The starting design was a 65-residue minibinder that lay with its second and third helices against a largely helical face of an HNH domain-containing protein from Microcystis.

Starting design: MLTIEEVLREFFFAAMRAESPEELEEAFRQFRQFYRRNRRNMSEDEYFLYQFILFFFIFEYELFR

Target: MANNRFPRPELLLHPNIPKPLHGINPRTILGQKWWNAQRQLAYAEQDYHCWACGIHKTSAKYHRWLEAHEVYDIDYGTGRVEMKEVCALCHSCHQYIHDGRMQKLFEQGKLSFEKYIDILAHGERLVKDYLTEVAINYRGQTWKKPFEGTFPFQDTFPDVTVPGLPRPVQSQVDWQEWHLVVEGREYYTRFSDVQEWTDYYQWLHRNNLTDNFQIFAQFKESK

Folding the sequences together gives this model.
């Protein structure tokens, strides 16, 4: 569902890129110069406000700058992953999307309890308010605010992994059909399954070639 | 054997009983570990209970600040 409003808290619901495409990303394909241009455009587009929460960069809690993040349109029926835009996020919103990384850092003692719970509170309030608003206004009707366990919103986001919702991303697409679309070109995974991917990554590791992983994953540029 | 709801309620009570930020943090660590291990198997009702308890942890943390 396209939404032109601002801010766009639904950006915090953006799913992880599918595993077959790990190691393939627009930055390494198109280079740092291209990426720097994209992120500068994103920062300026909303007058240096976070696209998810609307805070101006100078009022952001942890850093007084924005961080860029790719936004993809993922077709789980075909395996097509199209880069739609680059968005600009404050540190709190950007880290919230990477909740798995935050959890690992917290368990390792590298992320303080204060910072972690603050980032979770920030993102969860935005997501809760957004999901509540969508459920209340779905089909153009005003509903009582849903309490736990009611999400008519589910028909709108059937394949999206939301932090905390038991809705894993599911796809019947073969691994080799997954592809990234960026700047009009298609980049396919070269791997048939997770085992082949793992074996190749382990081979690279044993040979001190892990820095080259993305290059090999991108050799299958078109169908 | 405890259900996901029963375990979540135990975390709610652990947050209520915490008498220091250190106790709250340890309960929170276990709560987040439980959530991430089980999130794919949680119903919508269980997720909203989780979210309620998360906000309660946030509230309790603010009382200690």
């Amino acid at each position: 569902m396209a939404n032109n409003r601002f801010p766009r808290p639904e950006l915090l619901l953006h799913p992880n890129i599918p595993k077959p495409l790990h190691g393939i990303n627009p930055r390494t394909i198109l280079g740092q110069k291209w990426w720097n241009a994209q992120r500068q455009l994103a920062y300026a587009e909303q007058d240096y406000h976070c696209w998810a929460c609307g805070i101006h960069k100078t009022s952001a809690k942890y850093h007084r700058w924005l961080e860029a993040h790719e936004v993809y349109d993922i077709d789980y029926g075909t395996g097509r992953v199209e880069m739609k835009e680059v968005c600009a996020l404050c540190h709190s919103c950007h880290q919230y999307i990477h909740d798995g990384r935050m959890q690992k850092l917290f368990e390792q003692g590298k992320l303080s309890f204060e910072k972690y719970i603050d980032i979770l509170a920030h993102g969860e309030r935005l997501v809760k308010d957004y999901l509540t608003e969508v459920a209340i206004n779905y089909r153009g009707q005003t509903w009582k605010k849903p309490f736990e366990g009611t999400f008519p919103f589910q028909d709108t986001f059937p394949d999206v992994t939301v932090p905390g919702l038991p809705r894993p991303v599911q796809s019947q697409v073969d691994w080799q059909e997954w592809h990234l679309v960026v700047e009009g070109r298609e980049y396919y995974t070269r791997f048939s399954d997770v085992q082949e991917w793992t074996d190749y990554y382990q081979w690279l590791h044993r040979n001190n070639l892990t820095d080259n992983f993305q290059i090999f994953a991108q050799f299958k540029e078109s169908k | 054997m405890l259900t996901i709801e029963e375990v979540l309620r135990e975390f709610f009570f652990a947050a209520m009983r915490a008498e220091s930020p250190e106790e709250l943090e340890e309960a929170f660590r276990q709560f987040r570990q439980f959530y991430r291990r089980n999130r794919r198997n949680m119903s919508e009702d269980e997720y909203f209970l989780y979210q309620f308890i998360l906000f309660f942890f946030i509230f309790e943390y603010e009382l200690f600040r």

On helix 2, the binder's Phe28 sat among the target's Phe106, Phe113, Tyr116, Ile117 and Leu120, while its Arg32 and Arg36 formed salt bridges with the target's Asp99. On helix 3, its Ile58 and Tyr61 covered the target's Ile117, and its Tyr47, Gln51, Leu54 and Phe55 gathered around the target's Glu124. All structures and outcomes here were computed, and none was measured in an experiment. Each mutant was made from, and compared with, the best design so far, called the reference.

Y61R was expected to hurt binding. The binder's Tyr61 had rested against the target's Phe113, Glu114 and Ile117, and the mutant could not be placed reliably. Arginine might have paired with Glu114, but it probably made a poor substitute for a ring over the two hydrophobic residues.

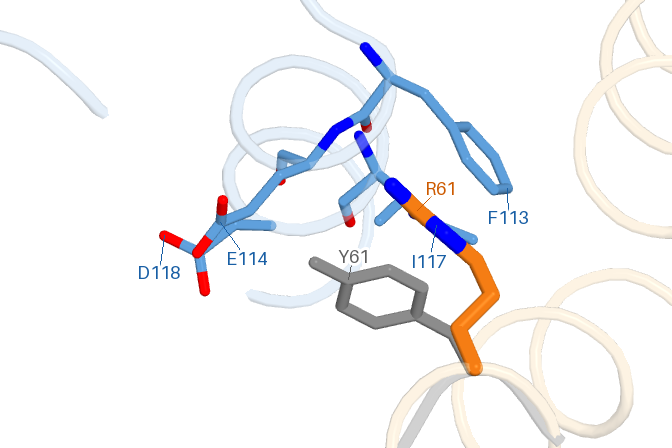
Y61R overlaid on the reference pose near the target's Phe113, Glu114 and Ile117, with the old side chain gray, the new one orange and target residues blue. Only one of the repeated predictions is pictured each time, with dashes for its possible hydrogen bonds; the text goes by what most predictions agree on, which may be fewer bonds.

With F28L+R32K+Q33R+Y35L, computed binding went down, and no dependable pose emerged. Leucine would fill less of the hydrophobic patch occupied by the binder's Phe28. However, the swaps also altered its Arg32, which bonded to the target's Asp99 and Tyr116, its Gln33, which met the target's Glu107, and its Tyr35, which had no regular partner. No single swap could be blamed.

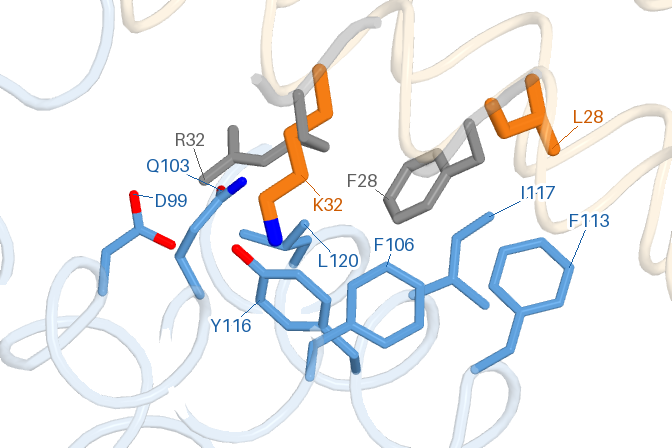
F28L and R32K overlaid on the reference pose, with target residues including Asp99, Phe106, Phe113 and Tyr116.

R36E lowered computed binding. The binder's Arg36 had paired with the target's Asp99 and leaned on its Gln103. The mutant's placement was uncertain, but a carboxylate facing Asp99 would plausibly have turned attraction into repulsion.

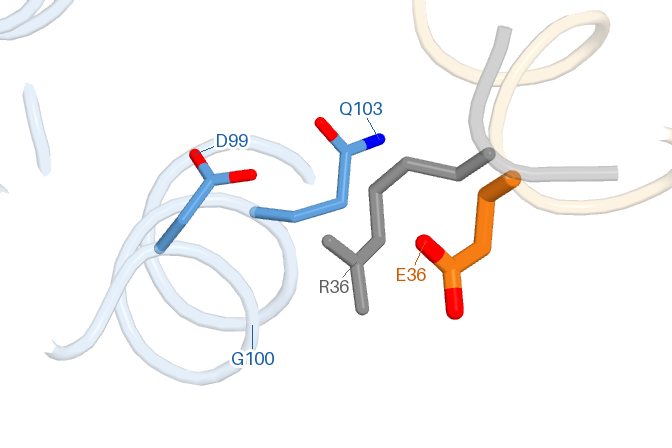
R36E beside the target's Asp99, Gly100 and Gln103.

F48N left computed binding about the same, and the reference was retained. Neither phenylalanine nor asparagine at this helix 3 position made lasting contact with the target, consistent with the indifference to so different a side chain.

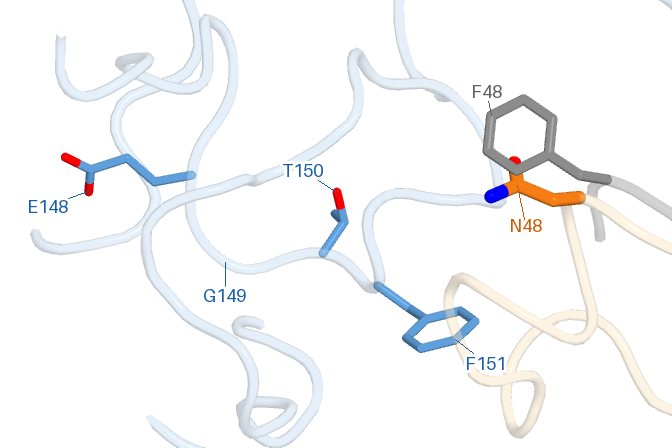
F48N with the target's Glu148, Gly149, Thr150 and Phe151.

R36Y was expected to help greatly, and this mutant became the reference. In place of arginine's salt bridge, the binder's Tyr36 hydrogen-bonded to both the side chain and the backbone of the target's Asp99, and lay against Asp99, Gly100 and Gln103. The binder's Arg32 also lost its bridge to Asp99, so the gain came despite weaker charge pairing. A likely reason was that glycine left room for a flat ring to settle against the target helix while the hydroxyl satisfied the aspartate.

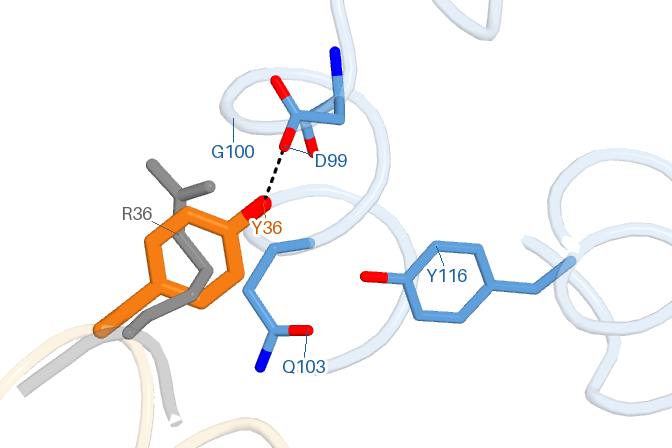
R36Y among the target's Asp99, Gly100, Gln103 and Tyr116.

Computed binding fell sharply with L54Q. The binder's Leu54 had packed against the target's Glu124, and glutamine hydrogen-bonded to that residue instead, while the binder's Phe55 lost contact with the target's Glu124 and Lys128. The new bond apparently did not repay the lost nonpolar packing, a reminder that a charged residue's carbon stem can also serve as a binding surface.

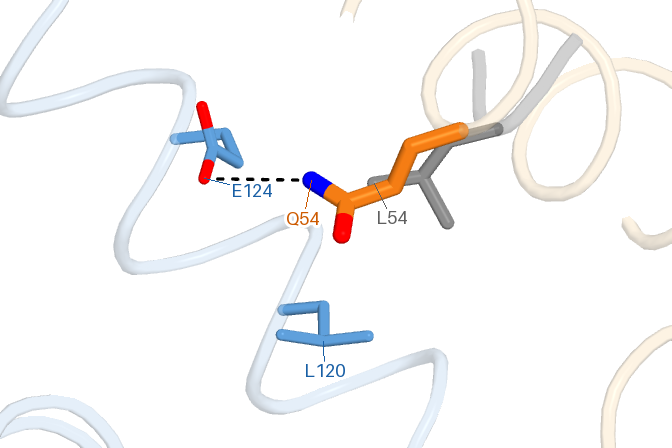
L54Q next to the target's Leu120 and Glu124.

R29H+Y36M+R39L+Q51N was expected to hurt considerably. The binder's Met36 still touched the target's Asp99, Gly100 and Gln103 but lacked tyrosine's hydrogen bonds, and its His29 lost the bond arginine had made to the backbone of the target's Phe106. The binder's Asn51 kept a hydrogen bond to the target's Glu124, and position 39 stayed marginal. The lost bonds were plausible causes, and the return of the binder's Arg32 bridge to Asp99 did not compensate.

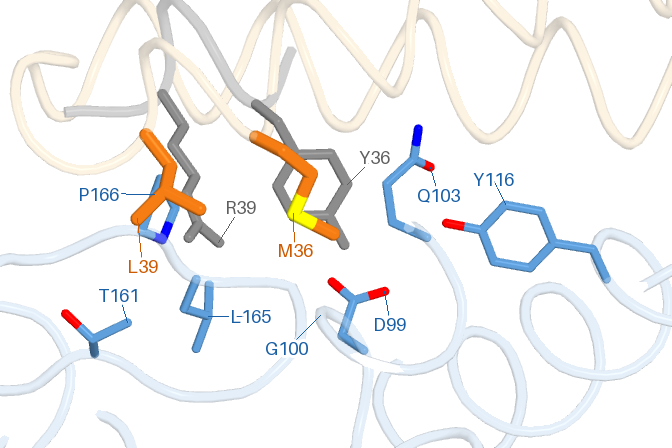
Y36M and R39L, with target residues including Asp99, Gly100, Gln103 and Pro166.

Y36L+Y47H+L54Q+F55Y also brought a large drop in computed binding, leaving no trustworthy pose. Leucine could not reproduce the bonds from the binder's Tyr36 to the target's Asp99, and L54Q had already been unfavorable alone. The effects of changing the binder's Phe55, beside the target's Glu124, and its Tyr47, which made no steady contact in this reference, could not be separated.

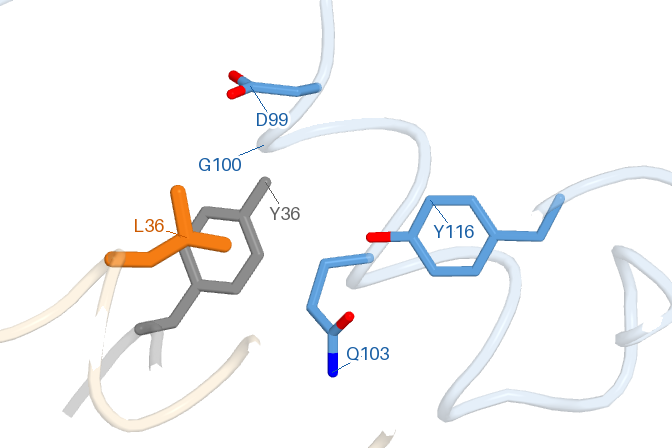
Y36L near the target's Asp99, Gly100, Gln103 and Tyr116.

For L24Y+Q33A+Y35H+Y61F, computed binding went far down, and the binder's position was unresolved. Its Leu24 and Tyr61 had both touched the target's Phe113, whereas its Gln33 and Tyr35 had contributed little or no contact. Added bulk at position 24 or the missing hydroxyl at position 61 might have disturbed that end of the interface.

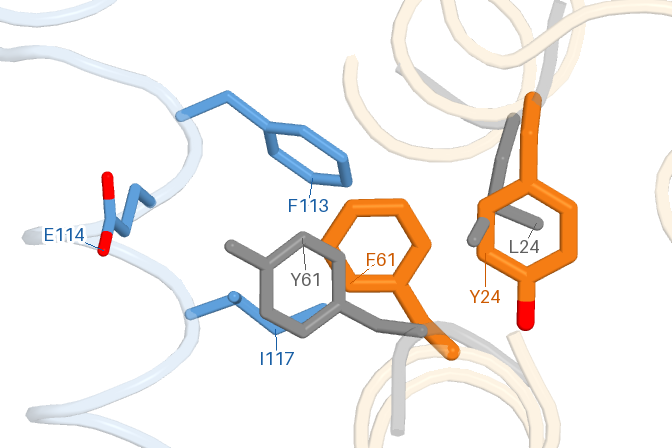
Y61F and L24Y overlaid on the reference pose beside the target's Phe113, Glu114 and Ile117.

E25Q+R32Q+R39M+L54V was expected to hurt badly and gave no reliable complex. The binder's Arg32 had hydrogen-bonded to the target's Tyr116 and reached its Leu120, and the binder's Leu54 had met the target's Glu124. Shorter side chains might have fallen short at both places. The other swaps affected the binder's Glu25, against the target's Phe113, and its Arg39, which only grazed the target's Pro166.

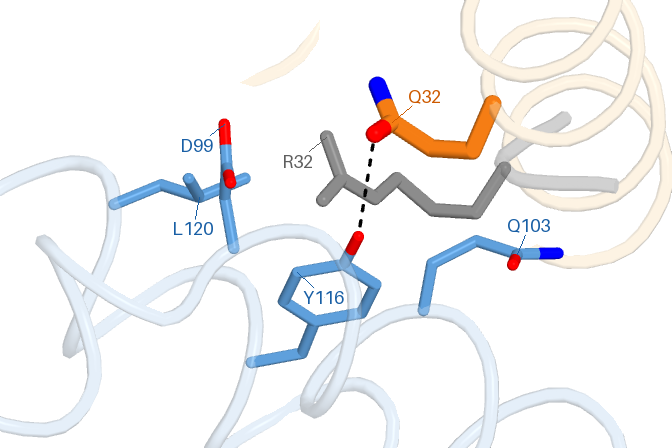
R32Q with the target's Asp99, Gln103, Tyr116 and Leu120.

A steep decline in computed binding followed E25R+R29E+R40E+F57L. The binder's Arg25 still met the target's Phe113, but its Glu29 could not donate a hydrogen bond to the backbone of the target's Phe106. Its Glu40 lost arginine's contact with the target's Pro168, and its Leu57 no longer brushed the target's Ile117. The binder shifted, parting its Leu24, Phe28 and Ile58 from the target's Phe113, Phe106 and Ile117, respectively. New contacts by the binder's Arg32 and Phe48 apparently could not offset this loosened hydrophobic packing.

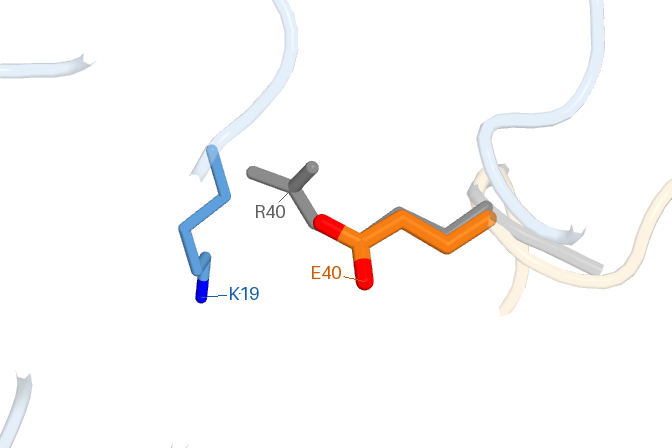
R40E and the target's Lys19, with the reference binder overlaid on the mutant's pose.

E25V+F28W+R32F+Y61H reduced computed binding greatly, and the mutant had no well-defined placement. All the replaced residues had bordered the hydrophobic patch running from the target's Phe113 to Leu120. Tryptophan may have crowded the space that suited the binder's Phe28, and phenylalanine could not make the bond from its Arg32 to the target's Tyr116, but neither swap was tested alone.

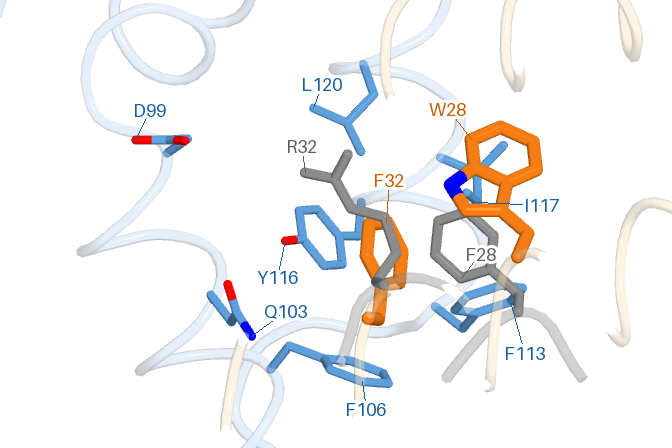
R32F and F28W, with target residues including Phe106, Phe113, Tyr116 and Leu120.

E25T+R29V+R32V+R39Y was expected to do substantial harm, and its pose was likewise uncertain. Valines could not supply the hydrogen bonds that the binder's Arg29 and Arg32 had made to the target's Phe106 backbone and Tyr116. Several β-branched residues might also have destabilized helix 2, while the role of tyrosine at the peripheral position 39 remained unknown.

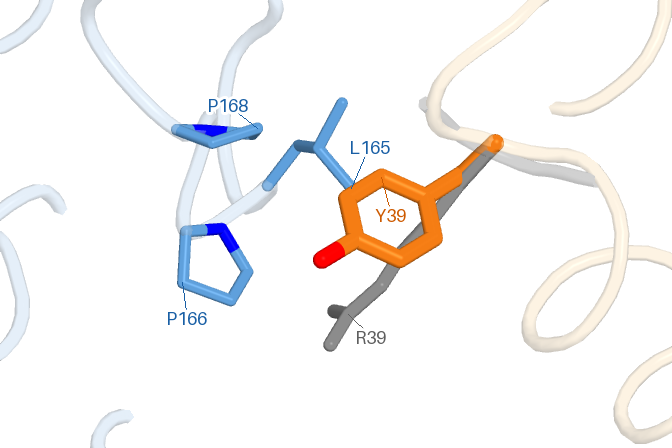
R39Y overlaid on the reference pose near the target's Leu165, Pro166 and Pro168.

Computed binding was essentially unchanged by E44N, which was not carried forward. The binder's Glu44 had no consistent partner, and asparagine merely skimmed the target's Leu165, suggesting that little depended on this edge position.

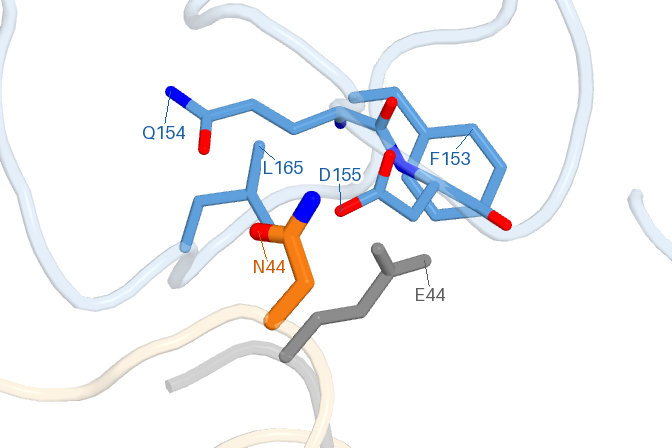
E44N with the target's Phe153, Gln154, Asp155 and Leu165.

L24V sent computed binding far down. Valine still touched the target's Phe113, as leucine had, and the only contact lost was a like-charge approach between the binder's Arg65 and the target's Lys61. The contacts therefore did not explain the result, although valine's shorter reach or lower helix propensity might have contributed.

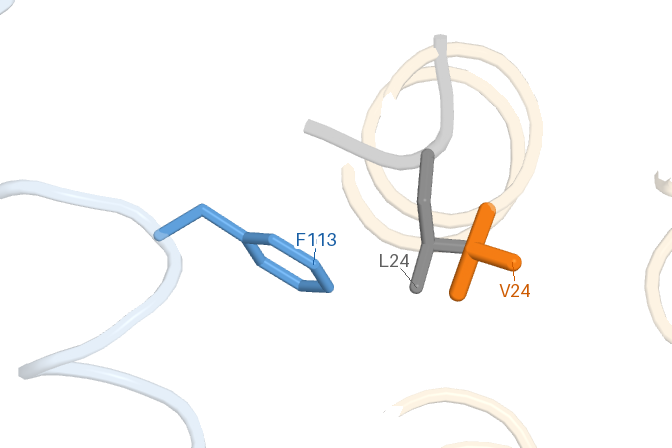
L24V beside the target's Phe113.

L24F+Y47L+I58L+Y61L was expected to hurt severely. The binder's Phe24 kept contact with the target's Phe113, but its Leu61 lost tyrosine's hold on the target's Phe113, Glu114 and Ile117. The pose moved, and the binder's Phe28 left the target's Phe106. Contacts appeared elsewhere: the binder's Leu58 extended to the target's Leu120 and Glu124, its Leu47 reached the target's Leu165, and its Glu44 paired with the target's Arg167. These seemed a poor exchange for the aromatic packing.

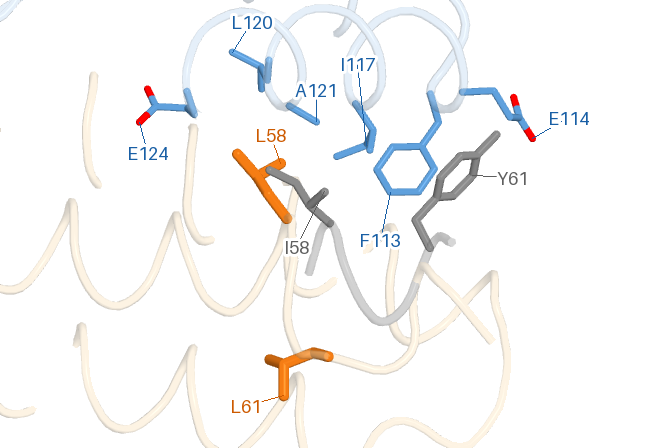
I58L and Y61L, with target residues including Phe113, Ile117, Leu120 and Ala121.

With R32K+Q33R+D45A+Q51R, computed binding went up, and the mutant became the reference. The binder's Lys32 gave up arginine's hydrogen bond to the target's Tyr116, while still touching it, and bridged to the target's Asp99. The binder's Arg33, joined by Arg29, paired with the target's Glu107, and its Arg51 turned a hydrogen bond with the target's Glu124 into a salt bridge. Its Tyr36 moved its backbone bond from the target's Asp99 to Gly100, and position 45 stayed out of contact. Better charge matching was the likely benefit, though no swap could be credited alone. R32K+Q33R had earlier fared poorly alongside F28L+Y35L, which cast suspicion on those leucines, although that mutant also lacked Tyr36.

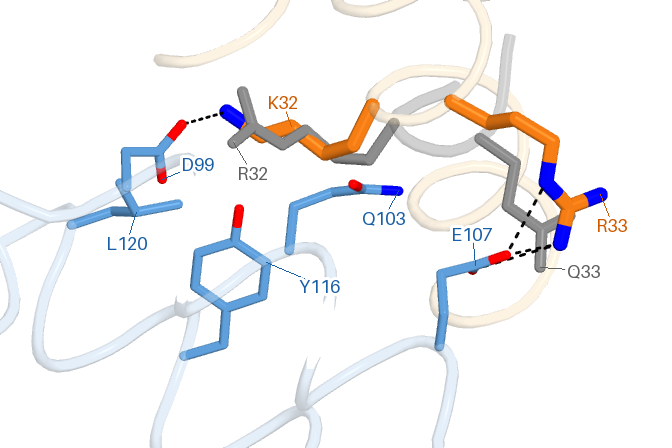
R32K and R33's parent swap Q33R, with the target's Asp99, Gln103, Glu107, Tyr116 and Leu120.

The best design overall thus carried R32K+Q33R+R36Y+D45A+Q51R. It had a confidently modelled interface and was predicted to bind far better than the start.

Final design: MLTIEEVLREFFFAAMRAESPEELEEAFRQFKRFYYRNRRNMSEAEYFLYRFILFFFIFEYELFR

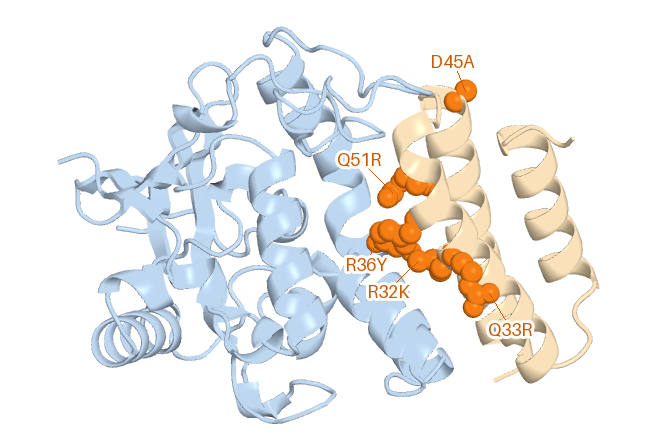
The final complex, with the target pale blue, the binder pale orange and side chains that differ from the start shown as orange spheres.

Taken together, the predictions favored a binder that covered the target's hydrophobic patch around Phe106, Phe113, Ile117 and Leu120 with Phe28, Leu24, Ile58 and Tyr61, and that set Leu54 and Phe55 against the target's Glu124. Single swaps supported leucine at binder positions 24 and 54 and tyrosine at 61, while the case for the others rested on contacts and combined swaps. The clearest gain came from tyrosine at binder position 36, lying over the target's Gly100 and hydrogen-bonding to its Asp99. Around this core, the predictions favored long basic side chains at binder positions 29, 32, 33 and 51, facing the target's Glu107, Asp99 and Glu124. Binder positions 44 and 48 each tolerated asparagine. The changes to avoid were an acid facing the target's Asp99, valine at binder position 24, glutamine at 54, arginine at 61, and combinations that pulled the binder off the hydrophobic patch, even when they added contacts elsewhere.